Side-chain changes in a minibinder against the FKBP-type domain of trigger factor

The binder covered a surface of strands and adjoining loops, rich in aromatic residues and bordered by polar ones, on the FKBP-type PPIase domain of Caldicellulosiruptor bescii trigger factor. All structures and binding effects described here were computed, and none was measured experimentally.

Target sequence: GDIVTIDFEGFVDGEPINGGSAKDYELTIGSNTFIPGFEEQLIGMNKGEEKEIEVTFPEDYQEPSLAGKKATFKVKVKDIKVKELP

Starting binder: SKEEAEEEARIRAQIEKMANEFIKELRKEGLSKEEIIKRLNEFFALFGARFKELQKEMIEKVYAQ

A model of the two together, with the target as the first chain:
Amino acid sequence: GDIVTIDFEGFVDGEPINGGSAKDYELTIGSNTFIPGFEEQLIGMNKGEEKEIEVTFPEDYQEPSLAGKKATFKVKVKDIKVKELP
Amino acid sequence: SKEEAEEEARIRAQIEKMANEFIKELRKEGLSKEEIIKRLNEFFALFGARFKELQKEMIEKVYAQ
Repeated sequence: GDIVTIDFEGFVDGEPINGGSAKDYELTIGSNTFIPGFEEQLIGMNKGEEKEIEVTFPEDYQEPSLAGKKATFKVKVKDIKVKELP
Repeated sequence: SKEEAEEEARIRAQIEKMANEFIKELRKEGLSKEEIIKRLNEFFALFGARFKELQKEMIEKVYAQ
């Protein structure tokens, strides 16, 4: 999968998620590193593009304060490295 | 494959580095062990369930200090 370098900041109920932001994070598309629904919404974004995405925590999530809640992430794509496997 | 294993290790190391930096910041704020662990649990909520062992390891490090 491609590697995208992103800045992101996550919010729940209008408040920043503690520790829910990063700069220059290298995300491998297809790695399933983040919660389901996150990386799929980055597909098709170009370098320099900014997008707000929404991700919903599963209802049976092990963190009760987040279960079933909707998170908004402000994402900026800073670089894209196309990776092709042999 | 070796490439897949190396990529998995890179991903895990990146998450661990972020978690360590977050813990360091929380300690500077004077938070209790219990509050740091709560914040760390919220941090790991961003990531897939396959990182539960890393989460457990990081929590145990906080308890040990």

The 65-residue binder met the target mainly through its first two helices and the loop after helix 2. Each mutant was made from the current lead and compared with it, and changes were carried forward only where stated. Changes came in pairs, so their individual roles are inferences.

E7H/F44V was predicted to be harmful. In helix 1, binder His7 still lay against target Thr28 but lacked the glutamate's hydrogen bond to it and its salt bridge to target Lys83. Val44 gave up only a marginal contact, although the binder loop also lost a backbone hydrogen bond to target Thr33.

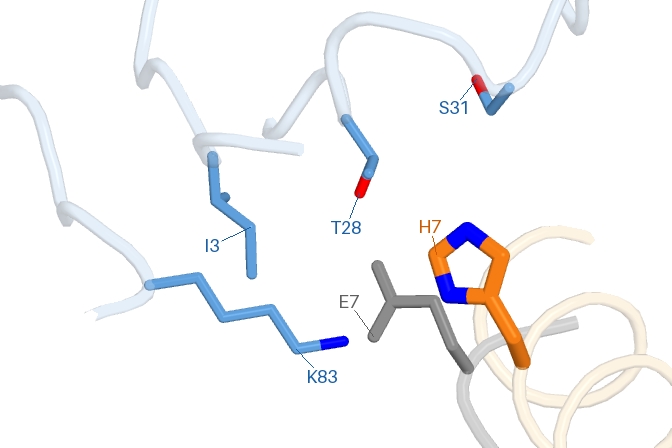
E7H near target Thr28 and Lys83, with the old side chain gray, the new one orange and target residues blue. Here and below, any dashes link polar atoms that lie close in one sampled model; the text follows the consensus of the predictions, so the two can differ.

E7L/I15S was also predicted to be harmful. Leucine preserved packing on target Thr28 but could make neither polar interaction of Glu7. A new hydrogen bond from binder Ser15 to target Tyr25 apparently did not compensate.

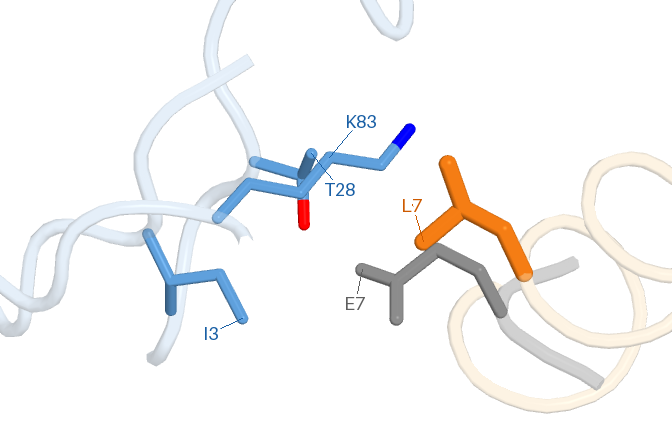
E7L beside target Ile3, Thr28 and Lys83.

For E4M/F47P, the predicted effect was very harmful, and the binder could not be placed reliably. Binder Glu4 had made no stable contact, whereas Phe47 in the loop had rested on target Thr33 and Phe34. Replacing that ring with backbone-constraining proline was the likelier cause.

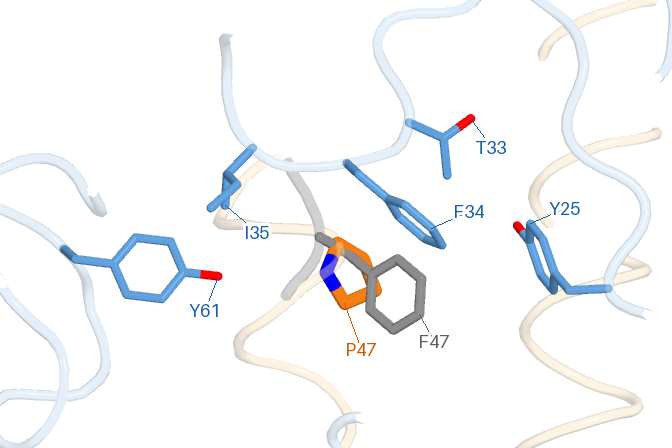
F47P beside target Thr33 and Phe34.

F22T/L46I was predicted to be helpful and became the current lead. At the end of helix 2, Ile46 kept the backbone hydrogen bond to target Ile35 and the packing on Gly20 and Phe73, while exchanging Ile17 for Phe8 and Phe57. Its shape may have suited this aromatic pocket better. Binder Thr22 gave up the phenylalanine's contacts with target Asn18 and Gly19, and binder Asn41 gained hydrogen bonds to target Tyr61 and Gln62.

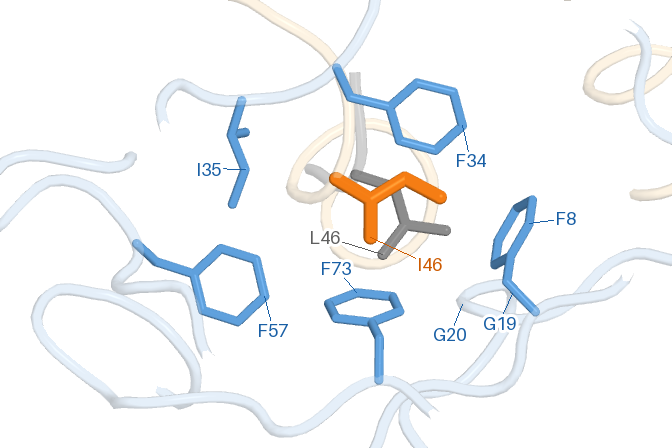
L46I among target Phe8, Ile35, Phe57 and Phe73.

I46M/F47V was predicted to be very harmful, leaving no dependable model of the complex. A flexible methionine in the pocket and a small valine in place of the ring on target Thr33 and Phe34 may have undermined two neighboring anchors.

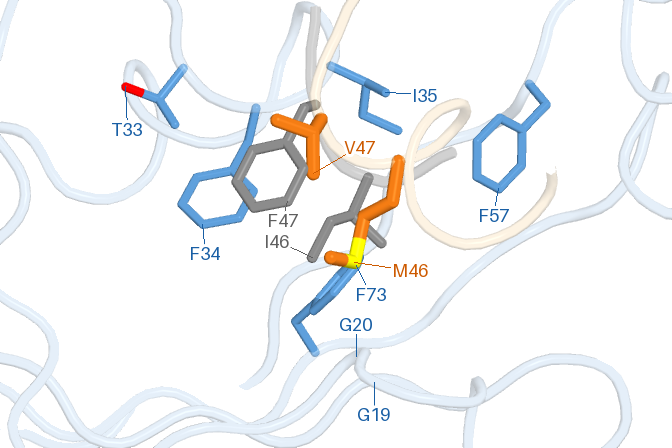
I46M/F47V near target Thr33, Phe34, Phe57 and Phe73.

The prediction for I11V/F43S was likewise very harmful. Binder Val11 still reached target Thr33, and Ser43 still reached target Gly19, but both offered less nonpolar surface. Salt bridges to target Glu26 and Glu63 disappeared elsewhere, suggesting that the larger residues had helped seat the helices.

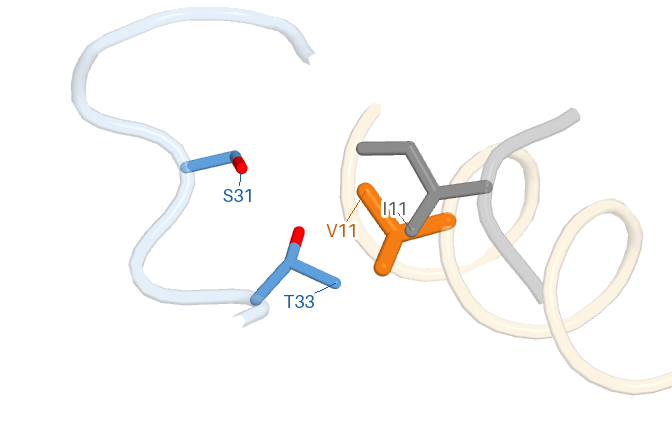
I11V beside target Ser31 and Thr33.

N41M/R50L was predicted to be harmful. Binder Met41 packed against target Glu63 in place of hydrogen bonds to Tyr61 and Gln62. In the binder loop, leucine could not reproduce the bonds from Arg50 to the backbone of target Ser31 and Asn32, so lost polar contacts were a plausible explanation.

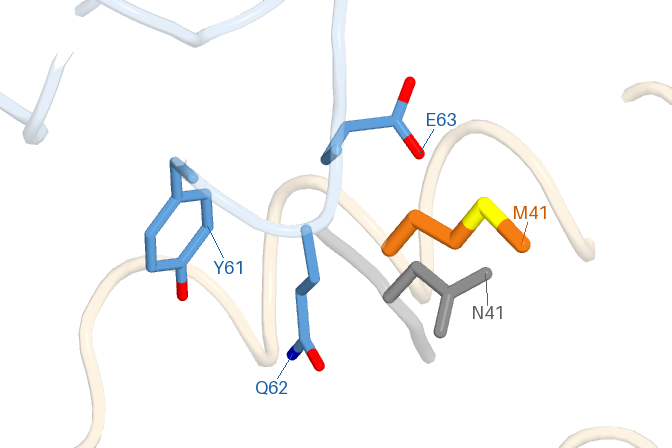
N41M beside target Tyr61, Gln62 and Glu63.

F47Y/G48S, predicted to be helpful, was carried forward. Binder Tyr47 retained aromatic packing on target Thr33 and Phe34 and added a hydrogen bond from its backbone to target Tyr61. Ser48 kept the backbone bond to target Thr33 and may have made the loop less flexible. Binder Asn41 lost its hydrogen bonds here too, so they appeared dispensable.

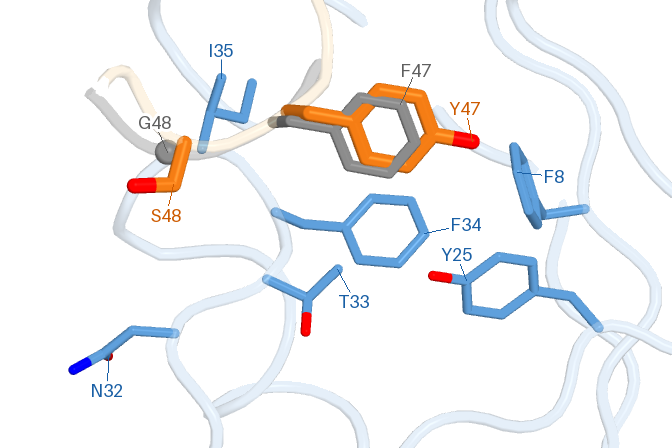
F47Y/G48S near target Tyr25, Thr33 and Phe34.

Q14E/I46P was predicted to be very harmful and yielded no reliable placement. Proline removed the pocket-filling side chain and may have distorted the backbone that bonded to target Ile35. Binder Gln14 had packed against target Tyr25 and Glu26 and bonded to the latter's backbone, where a glutamate would lack a donor and risk repulsion.

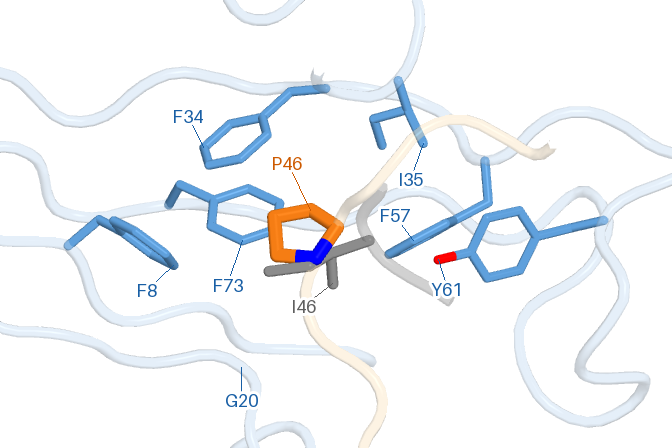
I46P among target Phe8, Phe34, Ile35 and Phe73.

R39N/F51D also had a very harmful predicted effect. Binder Asn39 stayed against target Asn18 and added a hydrogen bond, although binder Glu42 lost its contacts there. Asp51 lost the packing of Phe51 on target Thr33, and this exchange of a ring for a charge was plausibly the greater cost.

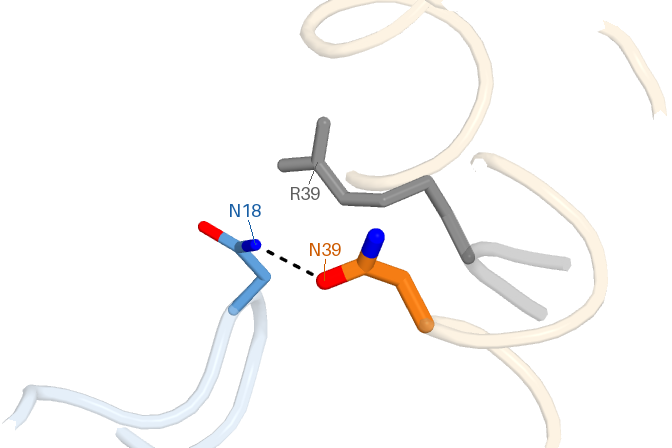
R39N beside target Asn18.

Y47H/S48F was predicted to be very harmful. Both new loop residues touched target Phe34, and Phe48 also reached target Pro36, but their packing and backbone hydrogen bond with target Thr33 were gone. The added bulk may have displaced the loop.

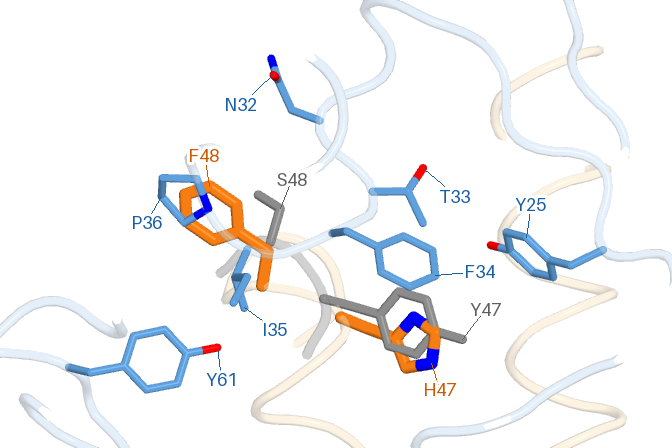
Y47H/S48F near target Thr33, Phe34 and Pro36.

R39Y/A45G was predicted to be helpful, and both helix 2 changes entered the current lead. Tyr39 extended its packing from target Asn18 to Gly19 and hydrogen-bonded to the Gly19 backbone, an exposed surface suited to a flat ring with a hydroxyl. Gly45 lost contact with target Glu63 but kept its backbone bond to target Tyr61. Binder Glu42 gained contacts with target Ile17, Ser65 and the Asn18 backbone, consistent with a closer fit.

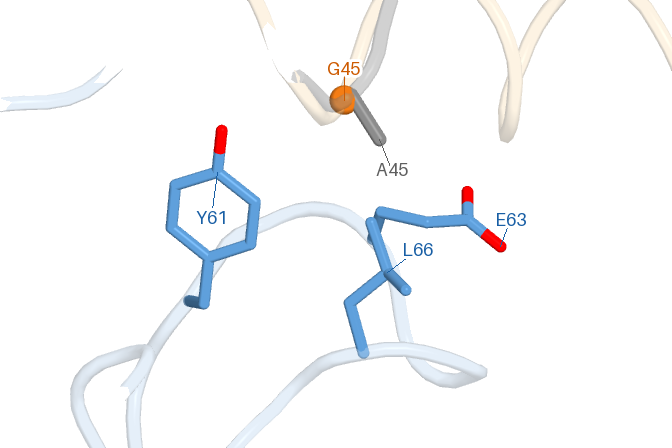
A45G near target Tyr61, Glu63 and Leu66.

With N41V/F51L, the prediction was very harmful. Binder position 41 only grazed target Glu63 before and after, whereas Leu51 retained little of the phenylalanine's packing on target Thr33. Hydrophobic character alone therefore seemed insufficient at position 51.

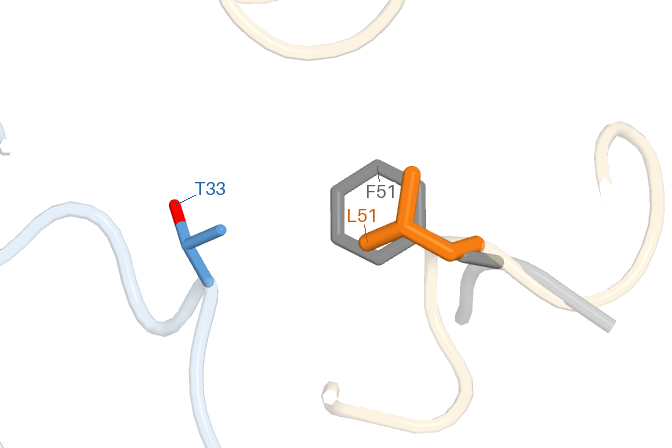
F51L beside target Thr33.

I11A/F43L was predicted to be harmful. Direct contacts did not explain this, since both positions kept their target partners. Binder Arg10, however, lost its salt bridge to target Glu26 and its hydrogen bond to Thr28, perhaps because smaller side chains let helix 1 shift.

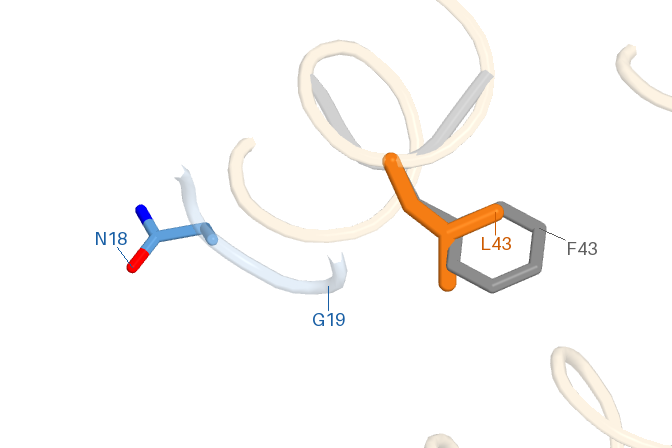
F43L beside target Asn18 and Gly19.

E7Y/E42R was predicted to be very harmful. Arg42 removed a clash of like charges with target Glu63 and kept the bond to Ser65, but lost the contacts with Ile17 and Asn18. Tyr7 still bonded to target Thr28, while binder Arg10 lost both polar contacts. These losses apparently outweighed any electrostatic relief.

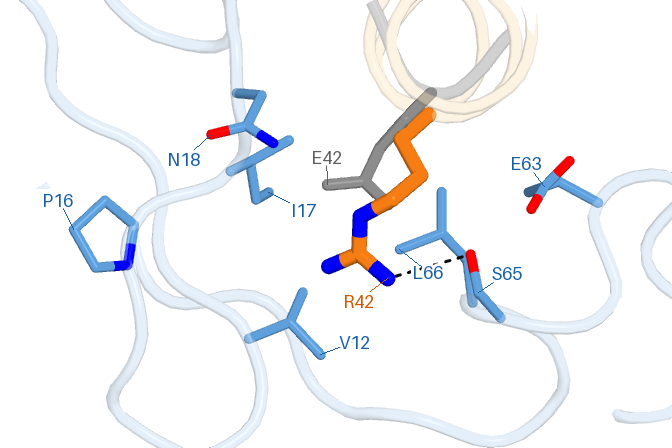
E42R among target Ile17, Asn18, Glu63 and Ser65.

The predicted effect of E7Q/Y47I was very harmful as well. Binder Gln7 only brushed target Thr28, and Ile47 touched target Phe34 but no longer Thr33. A six-membered aromatic ring seemed better able to span both residues.

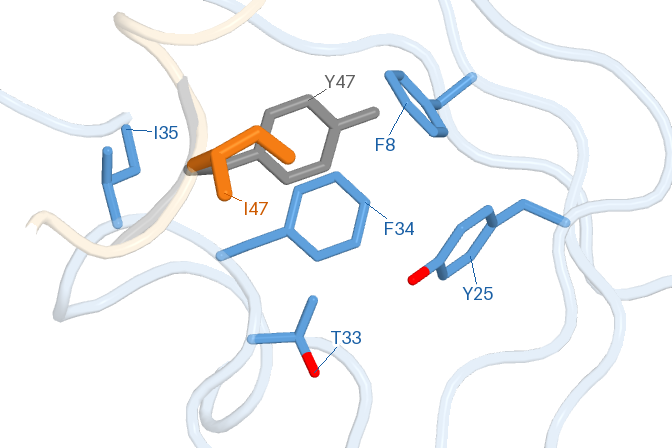
Y47I near target Tyr25, Thr33 and Phe34.

E7H/S48A was predicted to be very harmful, although the new residues kept their hydrogen bonds to target Thr28 and Thr33, respectively. The losses lay nearby in helix 1, where Arg10 released target Glu26 and Thr28, and Gln14 stopped packing on Glu26. Binder Glu7 may have helped position Arg10.

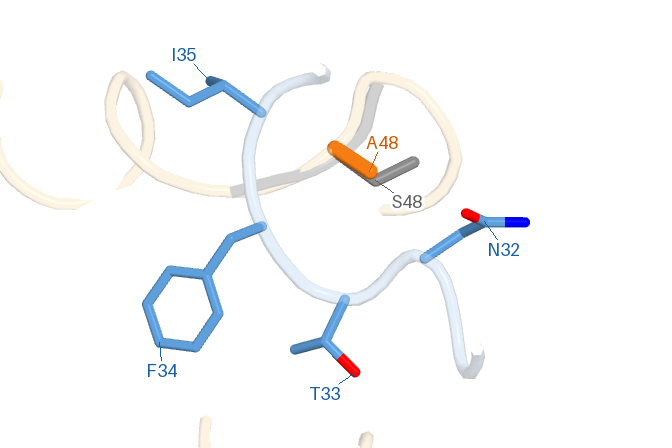
S48A beside target Asn32, Thr33 and Phe34.

The best design overall carried F22T/R39Y/A45G/L46I/F47Y/G48S and was predicted to be far better than the start, with a confidently modelled interface.

Final binder: SKEEAEEEARIRAQIEKMANETIKELRKEGLSKEEIIKYLNEFFGIYSARFKELQKEMIEKVYAQ

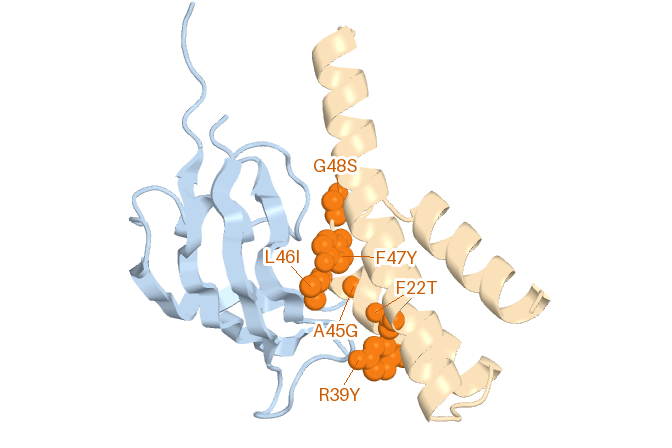
The final complex, with the target pale blue, the binder pale orange and side chains that differ from the start shown as orange spheres.

The predictions favored a binder with Ile46 in the pocket formed by target Phe8, Ile17, Gly20 and Phe73, followed by Tyr47 across target Thr33 and Phe34 and Phe51 on Thr33. Backbone hydrogen bonds from binder Gly45, Ile46 and Ser48 supported this segment, as did bonds from Arg50 to the target backbone. In helix 2, they favored aromatic Tyr39 and Phe43, together with Glu42, against the target loop from Ile17 to Gly19. In helix 1, they favored polar Glu7, Arg10 and Gln14 along the target strand from Tyr25 to Thr28, with Ile11 on target Thr33.

Within the limits of paired changes, the predictions argued against proline at binder positions 46 or 47, smaller side chains at 11, 43, 47 or 51, a bulky residue at 48, replacement of Glu7 and charge reversal at 42.